# Reading a Nanobody Interface on a PepSY Domain, One Mutation at a Time

## The aspartate strand and its surroundings

An aspartate sits in the middle of a β-strand, with isoleucine on one side and valine on the other: a negative charge in a largely greasy stretch of protein. It is the most distinctive feature of the site studied here, on a PepSY domain-containing protein from the Rhizobium/Agrobacterium group. The binder is a nanobody, a single antibody domain that makes contact mainly through three loops, CDR1, CDR2 and CDR3.

Target: MVRPQVLDGVKSGRYRSLREVLANVNMPEGSRLIDVDLRHMTGGDFYLLTIKDVSGRFRTLKVDARTGKPP

Starting nanobody: QVQLQESGGGLVQAGGSLKLSCTASGLTSDVLIMGWFRQIARKKREFVASIVLVDDSTNYLDSVKGRFIISRDDAKNTLYLQMNSLKPEDTAVYYCAAKKLRVRPSPPYEFDYWGQGTQVTVSS

The predicted pose of the binder on its target:
């Protein structure tokens, strides 16, 4: 059985939980979360939050998975 | 193993209602989004509704907004789709789906686990 790196990082406490991240992120007024991914990038590991704003456009918010803060 | 099983489909008159259920087993804490898709005969599967399990944020296909309501019961591990004011064009096979957190980017609405589907037929 192969465990995803994300699960190992959350279980070890290396990544902040998604619940904690969502509680602290500044969502634009009226926007709604529709998707979440994690990406290993130059500069670290980031949650990518896809939101739909009030006009119906998709936007992506990037949060450092280890600190829970914007890059 | 995540397993999804839909129920509640059937034949209904236009203007009527149905409530679909999706019972989930084997869900892990990394499953973040559940949703409903439908496949109209000879067409590509299309998104209908989703719910983010962390905060219950919902999203809907524009043509069903105001008529369909996605909801869930955590105690029963069950996802629902209340379908009201049904139209013949809502006739399709409806699929329950789940998306887990991935280590690589994915397009929106690309889900990992799928049920077998339940037929909904709306007669005029």
């Amino acid at each position: 059985m192969v465990r995803p790196q994300v699960l190992d990082g959350v279980k070890s406490g290396r990544y902040r939980s998604l619940r904690e991240v969502l509680a602290n992120v500044n969502m634009p007024e009226g926007s709604r979360l529709i998707d979440v991914d994690l990406r290993h990038m130059t500069g670290g590991d980031f949650y990518l939050l896809t939101i739909k704003d009030v006009s119906g456009r998709f936007r992506t918010l990037k949060v450092d998975a280890r600190t829970g803060k914007p890059p | 193993q995540v397993q999804l099983q839909e129920s509640g489909g059937g034949l209904v008159q236009a203007g009527g209602s149905l409530k679909l259920s999706c019972t989930a087993s084997g869900l892990t804490s990394d499953v973040l989004i559940m949703g409903w898709f439908r496949q109209i005969a000879r067409k590509k599967r299309e998104f209908v509704a989703s719910i983010v399990l962390v905060d219950d944020s919902t999203n809907y296909l524009d043509s069903v907004k105001g008529r369909f309501i996605i909801s869930r019961d955590d105690a029963k591990n069950t996802l629902y789709l209340q379908m009201n004011s049904l139209k013949p064009e809502d006739t399709a096979v409806y699929y329950c789906a789940a998306k887990k957190l991935r280590v690589r980017p994915s397009p929106p609405y690309e889900f990992d686990y799928w049920g077998q589907g339940t037929q909904v037929t709306v007669s005029s």

Residues are numbered sequentially along each chain. The aspartate is the target's D35, on the strand from R32 to H40. Nearby lie two helical stretches, one holding Q5, V6 and L7 and the other L18, R19 and L22, along with the loop at the start of the chain, which includes M1, V2 and P4.

Structures and outcomes here are computed, not measured: each effect is read by comparing the interface scores that a structure prediction model gives to two designs. Whether any of these designs binds in reality is unknown. For the starting nanobody, the model settles on no placement it trusts, so there are no reliable contacts to describe at the outset.

## CDR2 and the tip of CDR3

What happens when V54→K in CDR2 is combined with P105→Y in CDR3? The variant comes out behind in the prediction, and the starting design remains the best design so far. The first mutation replaces a compact greasy side chain with a long, positively charged one; the second replaces a rigid proline with a large aromatic. Neither design has a trustworthy pose, so the contacts cannot explain the drop or divide it between the two.

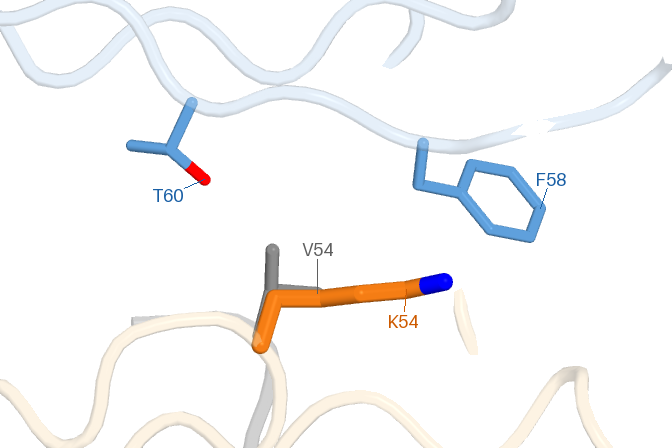
The old binder is laid onto the new pose to show V54→K, with the old side chain in gray, the new one in orange and target residues F58 and T60 in blue. Each close-up shows one of several predicted models, with close polar atoms joined by dashes; a bond that most other predictions lack is treated as absent in the text.

What does P107→G do, further along CDR3? It scores level with the best design so far, which stays in place. Glycine has no side chain and gives the backbone much more freedom than proline. With no dependable pose before or after, nothing shows how that freedom is used.

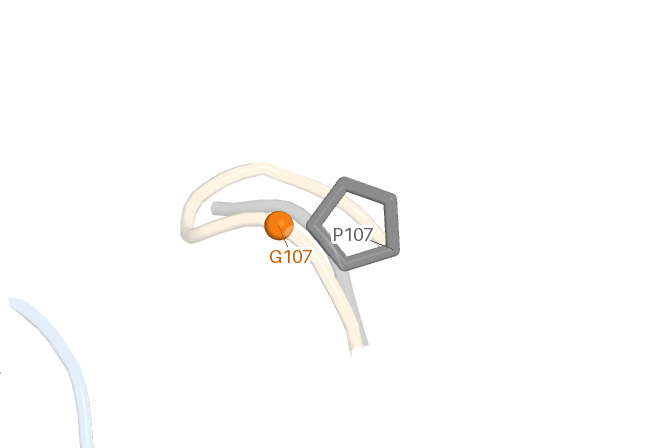
A close-up of P107→G, with no target residue close enough to be drawn.

Can CDR2 take D55→F and S57→D together? This variant scores below the best design so far and is not carried forward. One mutation removes a negative charge and adds an aromatic ring, while the other puts a negative charge two residues along. The model places neither version reliably, so the cause stays open and the two effects cannot be separated.

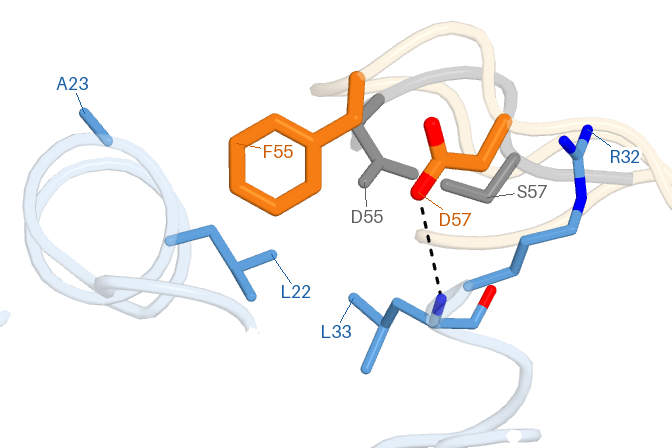
A close-up of D55→F and S57→D, with target residues L22, A23, R32 and L33 drawn.

What if position 54 turns acidic, V54→D, while CDR3 takes R102→M? The pair comes out behind, and the best design so far is unchanged. A greasy side chain becomes charged at one site, and a charged one becomes neutral at the other. Again there are no reliable contacts to say which change matters.

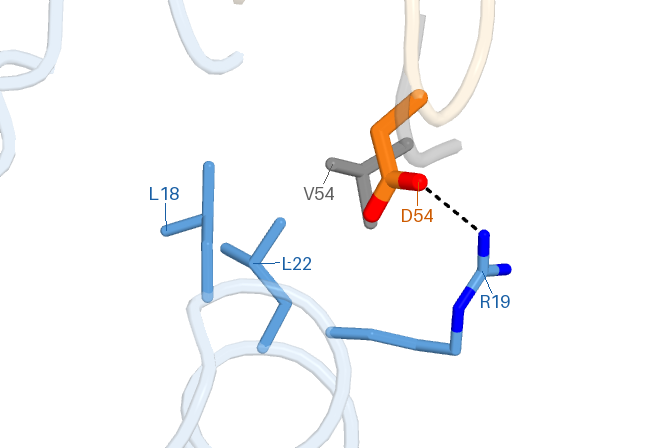
A close-up of V54→D, with target residues L18, R19 and L22 drawn.

## The base of CDR2 and the flanks of CDR3

Is there room for a very large side chain at the base of CDR2, with V52→W? The variant scores below the best design so far, which is retained. Tryptophan is far bulkier than valine, so crowding is possible, but no trusted pose exists to confirm it.

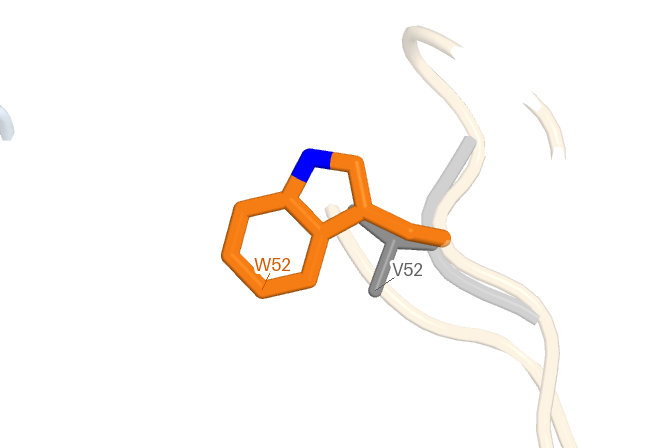
The old binder is laid onto the new pose to show V52→W, with no target residue close enough to be drawn.

How does L101→F, early in CDR3, compare? It falls behind in the prediction, and the starting design still leads. Both side chains are greasy, but phenylalanine is larger and carries a flat ring. The contacts offer no explanation, as neither design is placed with confidence.

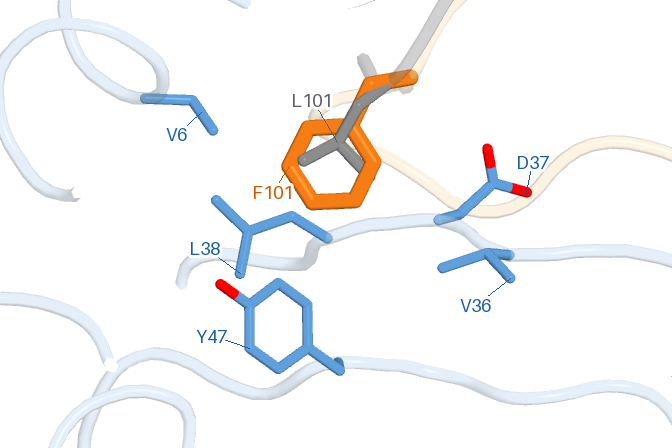
A close-up of L101→F, with target residues V6, V36, D37, L38 and Y47 drawn.

Does P107→L behave differently from the glycine tried at the same position? No: it too comes out even with the best design so far, which stays as it was. Leucine is greasy and lacks proline's ring, yet neither replacement moves the score noticeably in this context. There is still no firm pose to interpret.

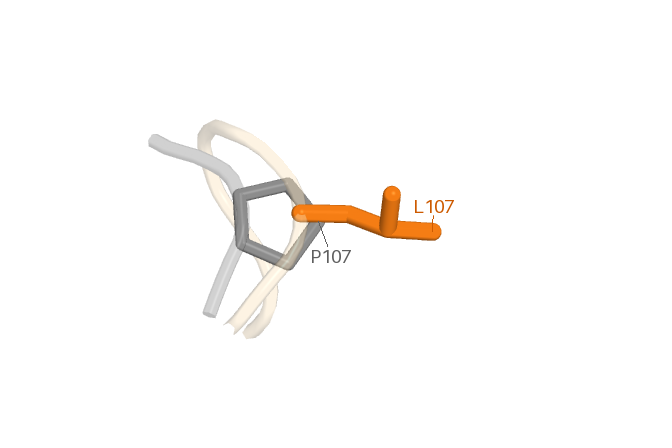
A close-up of P107→L, with no target residue close enough to be drawn.

## CDR3 alongside the target strand

What follows from D55→N in CDR2 together with R104→G in CDR3? The variant comes out ahead in the prediction and becomes the best design so far, with both mutations carried forward. It also has contacts that can be read. G104 shares a backbone-to-backbone hydrogen bond with the target's L38, and its backbone forms another hydrogen bond to R39. N55 only grazes L22 and L33. Removing the bulky arginine side chain may let the loop's backbone come close to the strand, but the mutations arrived together, so the gain belongs to the pair.

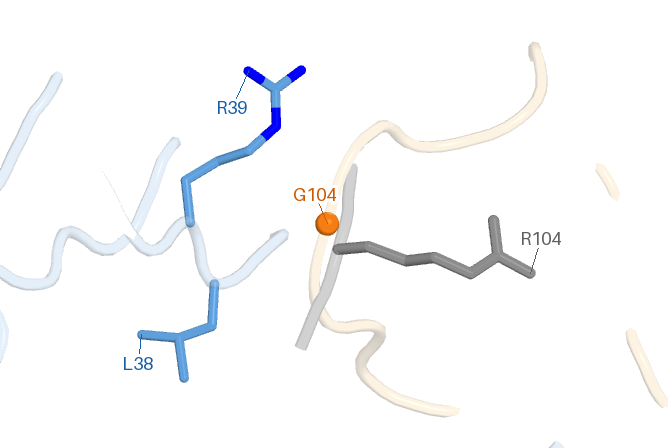
A close-up of R104→G, with target residues L38 and R39 drawn.

Can position 54 hold a larger greasy side chain, V54→F, with P105→L alongside? This combination scores below the best design so far and goes no further. Before the change, V54 nestles against L18, R19 and L22 on the target's helix, and its backbone hydrogen-bonds to R19; P105 makes slight contact with R39. Afterwards neither residue has a reliable placement. Phenylalanine may simply be too large for the spot that valine fills, though P105→L could share the blame.

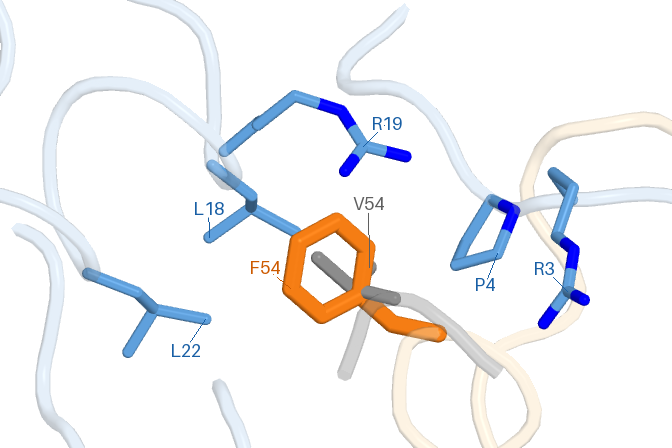
A close-up of V54→F, with target residues R3, P4, L18, R19 and L22 drawn.

Does it matter which positive charge sits at position 100, if K100→R? Hardly: the two designs score level, and the lysine version remains the best design so far. K100 lightly touches M1, while R100 lightly touches M1 and V2. In the variant, the neighboring K99 also rests against D35. Since the charge is preserved and the contacts at position 100 are slight either way, a small effect is unsurprising.

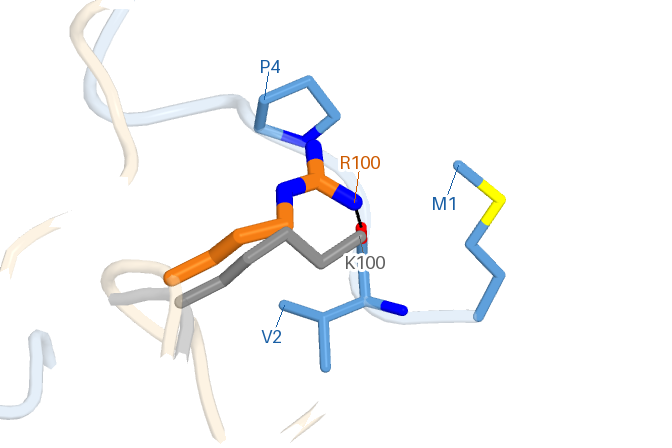
A close-up of K100→R, with target residues M1, V2 and P4 drawn.

What if L101→W and G104→T are made together in CDR3? The variant comes out behind, leaving the best design so far in place. L101 had been packed against V6, V36 and D37, and G104 had supplied the backbone hydrogen bonds to L38 and R39. The model no longer places either position with confidence. Both new side chains are larger than the old ones, so crowding is a plausible cause, but the pair does not reveal which one does the damage.

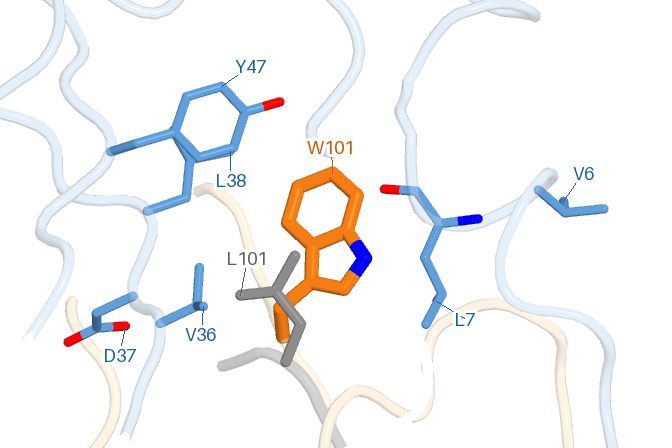
A close-up of L101→W, with target residues V6, L7, V36, D37, L38 and Y47 drawn.

## Between the helix and the strand

How does the CDR2 position near L22 and L33 respond to N55→E? It scores below the best design so far, so asparagine stays. N55 makes only glancing contact with those two leucines; E55 has no dependable contacts at all. A full negative charge is probably less welcome beside greasy leucines than a neutral polar group.

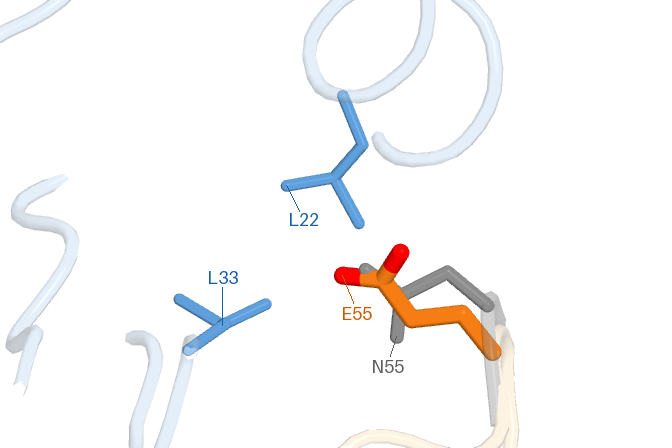
A close-up of N55→E, with target residues L22 and L33 drawn.

Would a bigger side chain in CDR3 reach more of the target, with V103→Y? The score is about even, and valine is retained in the best design so far. The reach does grow: V103 sits against L38 alone, whereas Y103 lies against R3, L38, R39 and H40. More contact does not bring a better prediction here, and the contacts do not say why.

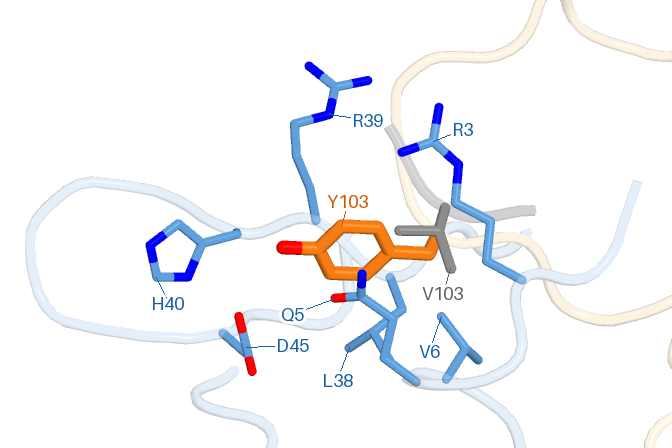
A close-up of V103→Y, with target residues R3, Q5, V6, L38, R39, H40 and D45 drawn.

What does a polar side chain do at position 101, if L101→N? The variant falls far behind, and the best design so far keeps its leucine. L101 packs against V6, V36 and D37, and once it becomes asparagine the trusted placement disappears. A likely reason is that a polar amide cannot replace greasy packing against the two valines.

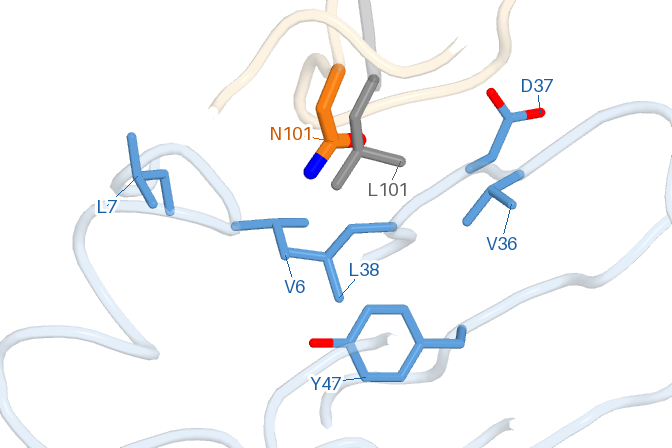
A close-up of L101→N, with target residues V6, L7, V36, D37, L38 and Y47 drawn.

## CDR1 and the aspartate

Is the negative charge in CDR1 important, as tested by D30→N? Apparently not much: the variant scores level, and D30 remains in the best design so far. D30 packs against L7, while N30 just brushes V6. Meanwhile D74, in the binder's framework, gains a backbone-to-backbone hydrogen bond with M1. The small loss and the small gain may offset each other.

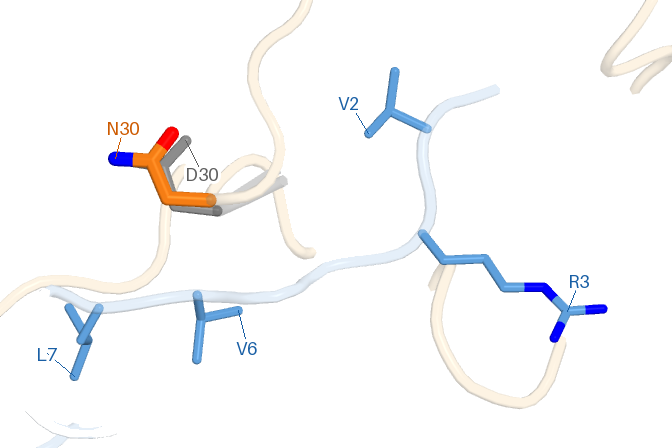
A close-up of D30→N, with target residues V2, R3, V6 and L7 drawn.

What happens to the aspartate at the heart of the site under K99→Y in CDR3? The prediction drops far below the best design so far, which is left unchanged. K99 forms a salt bridge with D35, a pairing of opposite charges. Tyrosine has no positive charge to offer, and the confident pose is lost with it. Losing that charge pair is the probable cause.

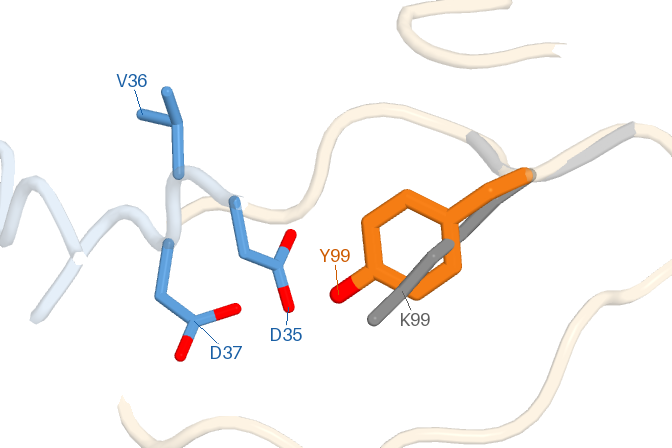
The variant is laid onto the earlier design's pose to show K99→Y, with target residues D35, V36 and D37 drawn.

Does a smaller side chain suit CDR1, with I33→A? This one comes out ahead and becomes the best design so far, so A33 is carried forward. I33 had packed against D35; A33 has no steady contact with the target. The whole pose shifts, and the backbone of S106 in CDR3 gains a hydrogen bond to D37. Bulky, greasy isoleucine is a poor partner for a charged aspartate, so trimming it may let the binder settle better.

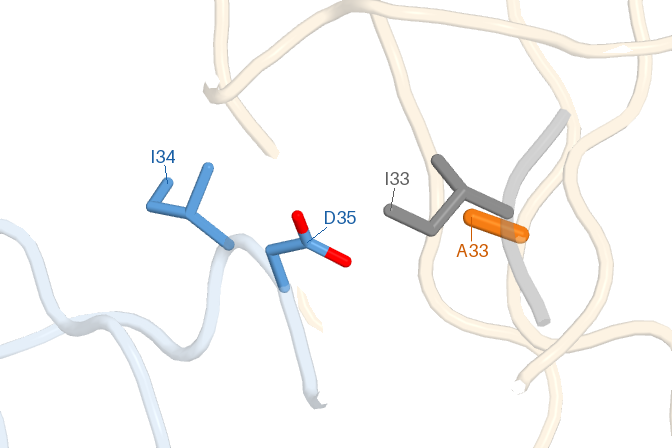
A close-up of I33→A, with target residues I34 and D35 drawn.

## The far side of CDR3 and the target's first residues

What does P107→G do now, in this altered setting? It scores far above the previous best and takes its place, with G107 carried forward. The position itself changes little, since proline and glycine both touch D35 only lightly. The differences are elsewhere: V52 now packs on I34, K100 on V2 and V103 on Q5, while P105 loses its contact with R39 and Y109 its contact with I34. Glycine's flexibility may let CDR3 settle differently. The same mutation was neutral in the starting design, so its benefit seems to depend on context.

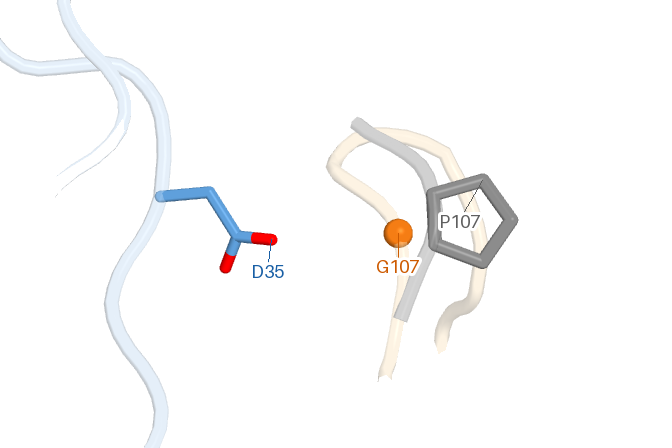
A close-up of P107→G, with target residue D35 drawn.

Can CDR3 tolerate R102→Y and V103→T together? The variant lands far behind, and the best design so far stands. R102 had packed on V2 and shared a backbone-to-backbone hydrogen bond with L38, while V103 had packed on Q5. Neither new residue has a reliable placement. The loss of arginine's long, charged side chain may contribute, but the pair cannot be untangled.

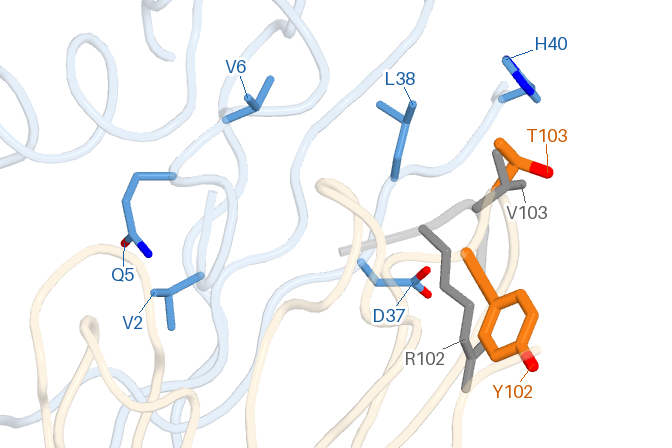
A close-up of R102→Y and V103→T, with target residues V2, Q5, V6, D37, L38 and H40 drawn.

## The assembled interface

The overall best is the design carrying I33→A, D55→N, R104→G and P107→G. It scores far above the starting nanobody, and its predicted pose is confident.

Final design: QVQLQESGGGLVQAGGSLKLSCTASGLTSDVLAMGWFRQIARKKREFVASIVLVNDSTNYLDSVKGRFIISRDDAKNTLYLQMNSLKPEDTAVYYCAAKKLRVGPSGPYEFDYWGQGTQVTVSS

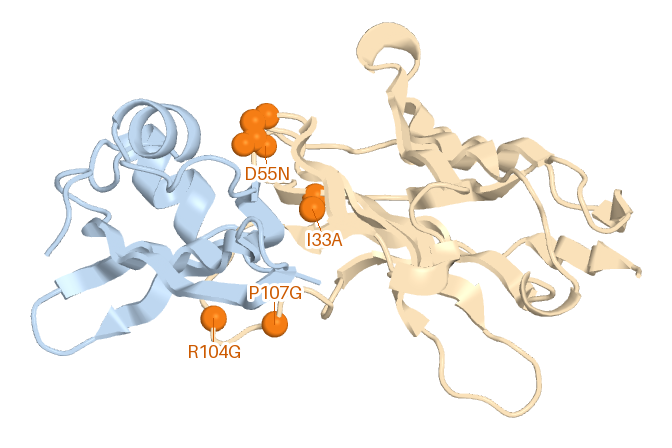
The whole final complex, with the target in pale blue, the binder in pale orange and the side chains that differ from the start shown as orange spheres.

## What this target wants from a binder

The predictions favor a lysine at position 99, where it can pair with the target's D35. Replacing it with tyrosine costs a great deal, so the advice is to keep a positive charge facing that aspartate. At position 33, also near D35, they favor small alanine over bulky isoleucine.

Leucine at position 101 is the greasy anchor. In the final model it packs among V6, L18, V36, D37 and Y47. Asparagine is much worse there and phenylalanine is worse; tryptophan also falls behind, though only in company with G104→T. Valine at 54 plays a similar part against L18, R19 and L22. Lysine, aspartate and phenylalanine all fail to improve on it, but each was tried with a second mutation, so that preference is less certain.

Along the strand, much of the predicted hold comes from hydrogen bonds. The backbones of R102 and G104 bond with L38, and S106 bonds to D37. In CDR2, the side chain of S57 bonds to the backbone of L33, and T58 bonds to R32. Glycine is favored at 104, although its arrival coincided with D55→N and its replacement with L101→W. Glycine at 107 helps greatly in the later design but not in the starting one, a reminder to retest flexible positions as their surroundings change.

Some positions are forgiving. Lysine and arginine score alike at 100, aspartate and asparagine at 30, and valine and tyrosine at 103. At 55, asparagine is favored over glutamate. Arginine at 102 looks worth keeping beside V2, but both of its replacements came with other mutations. What the predictions disfavor most clearly is a polar side chain in the greasy pocket around V6 and V36, and the loss of the positive charge opposite D35.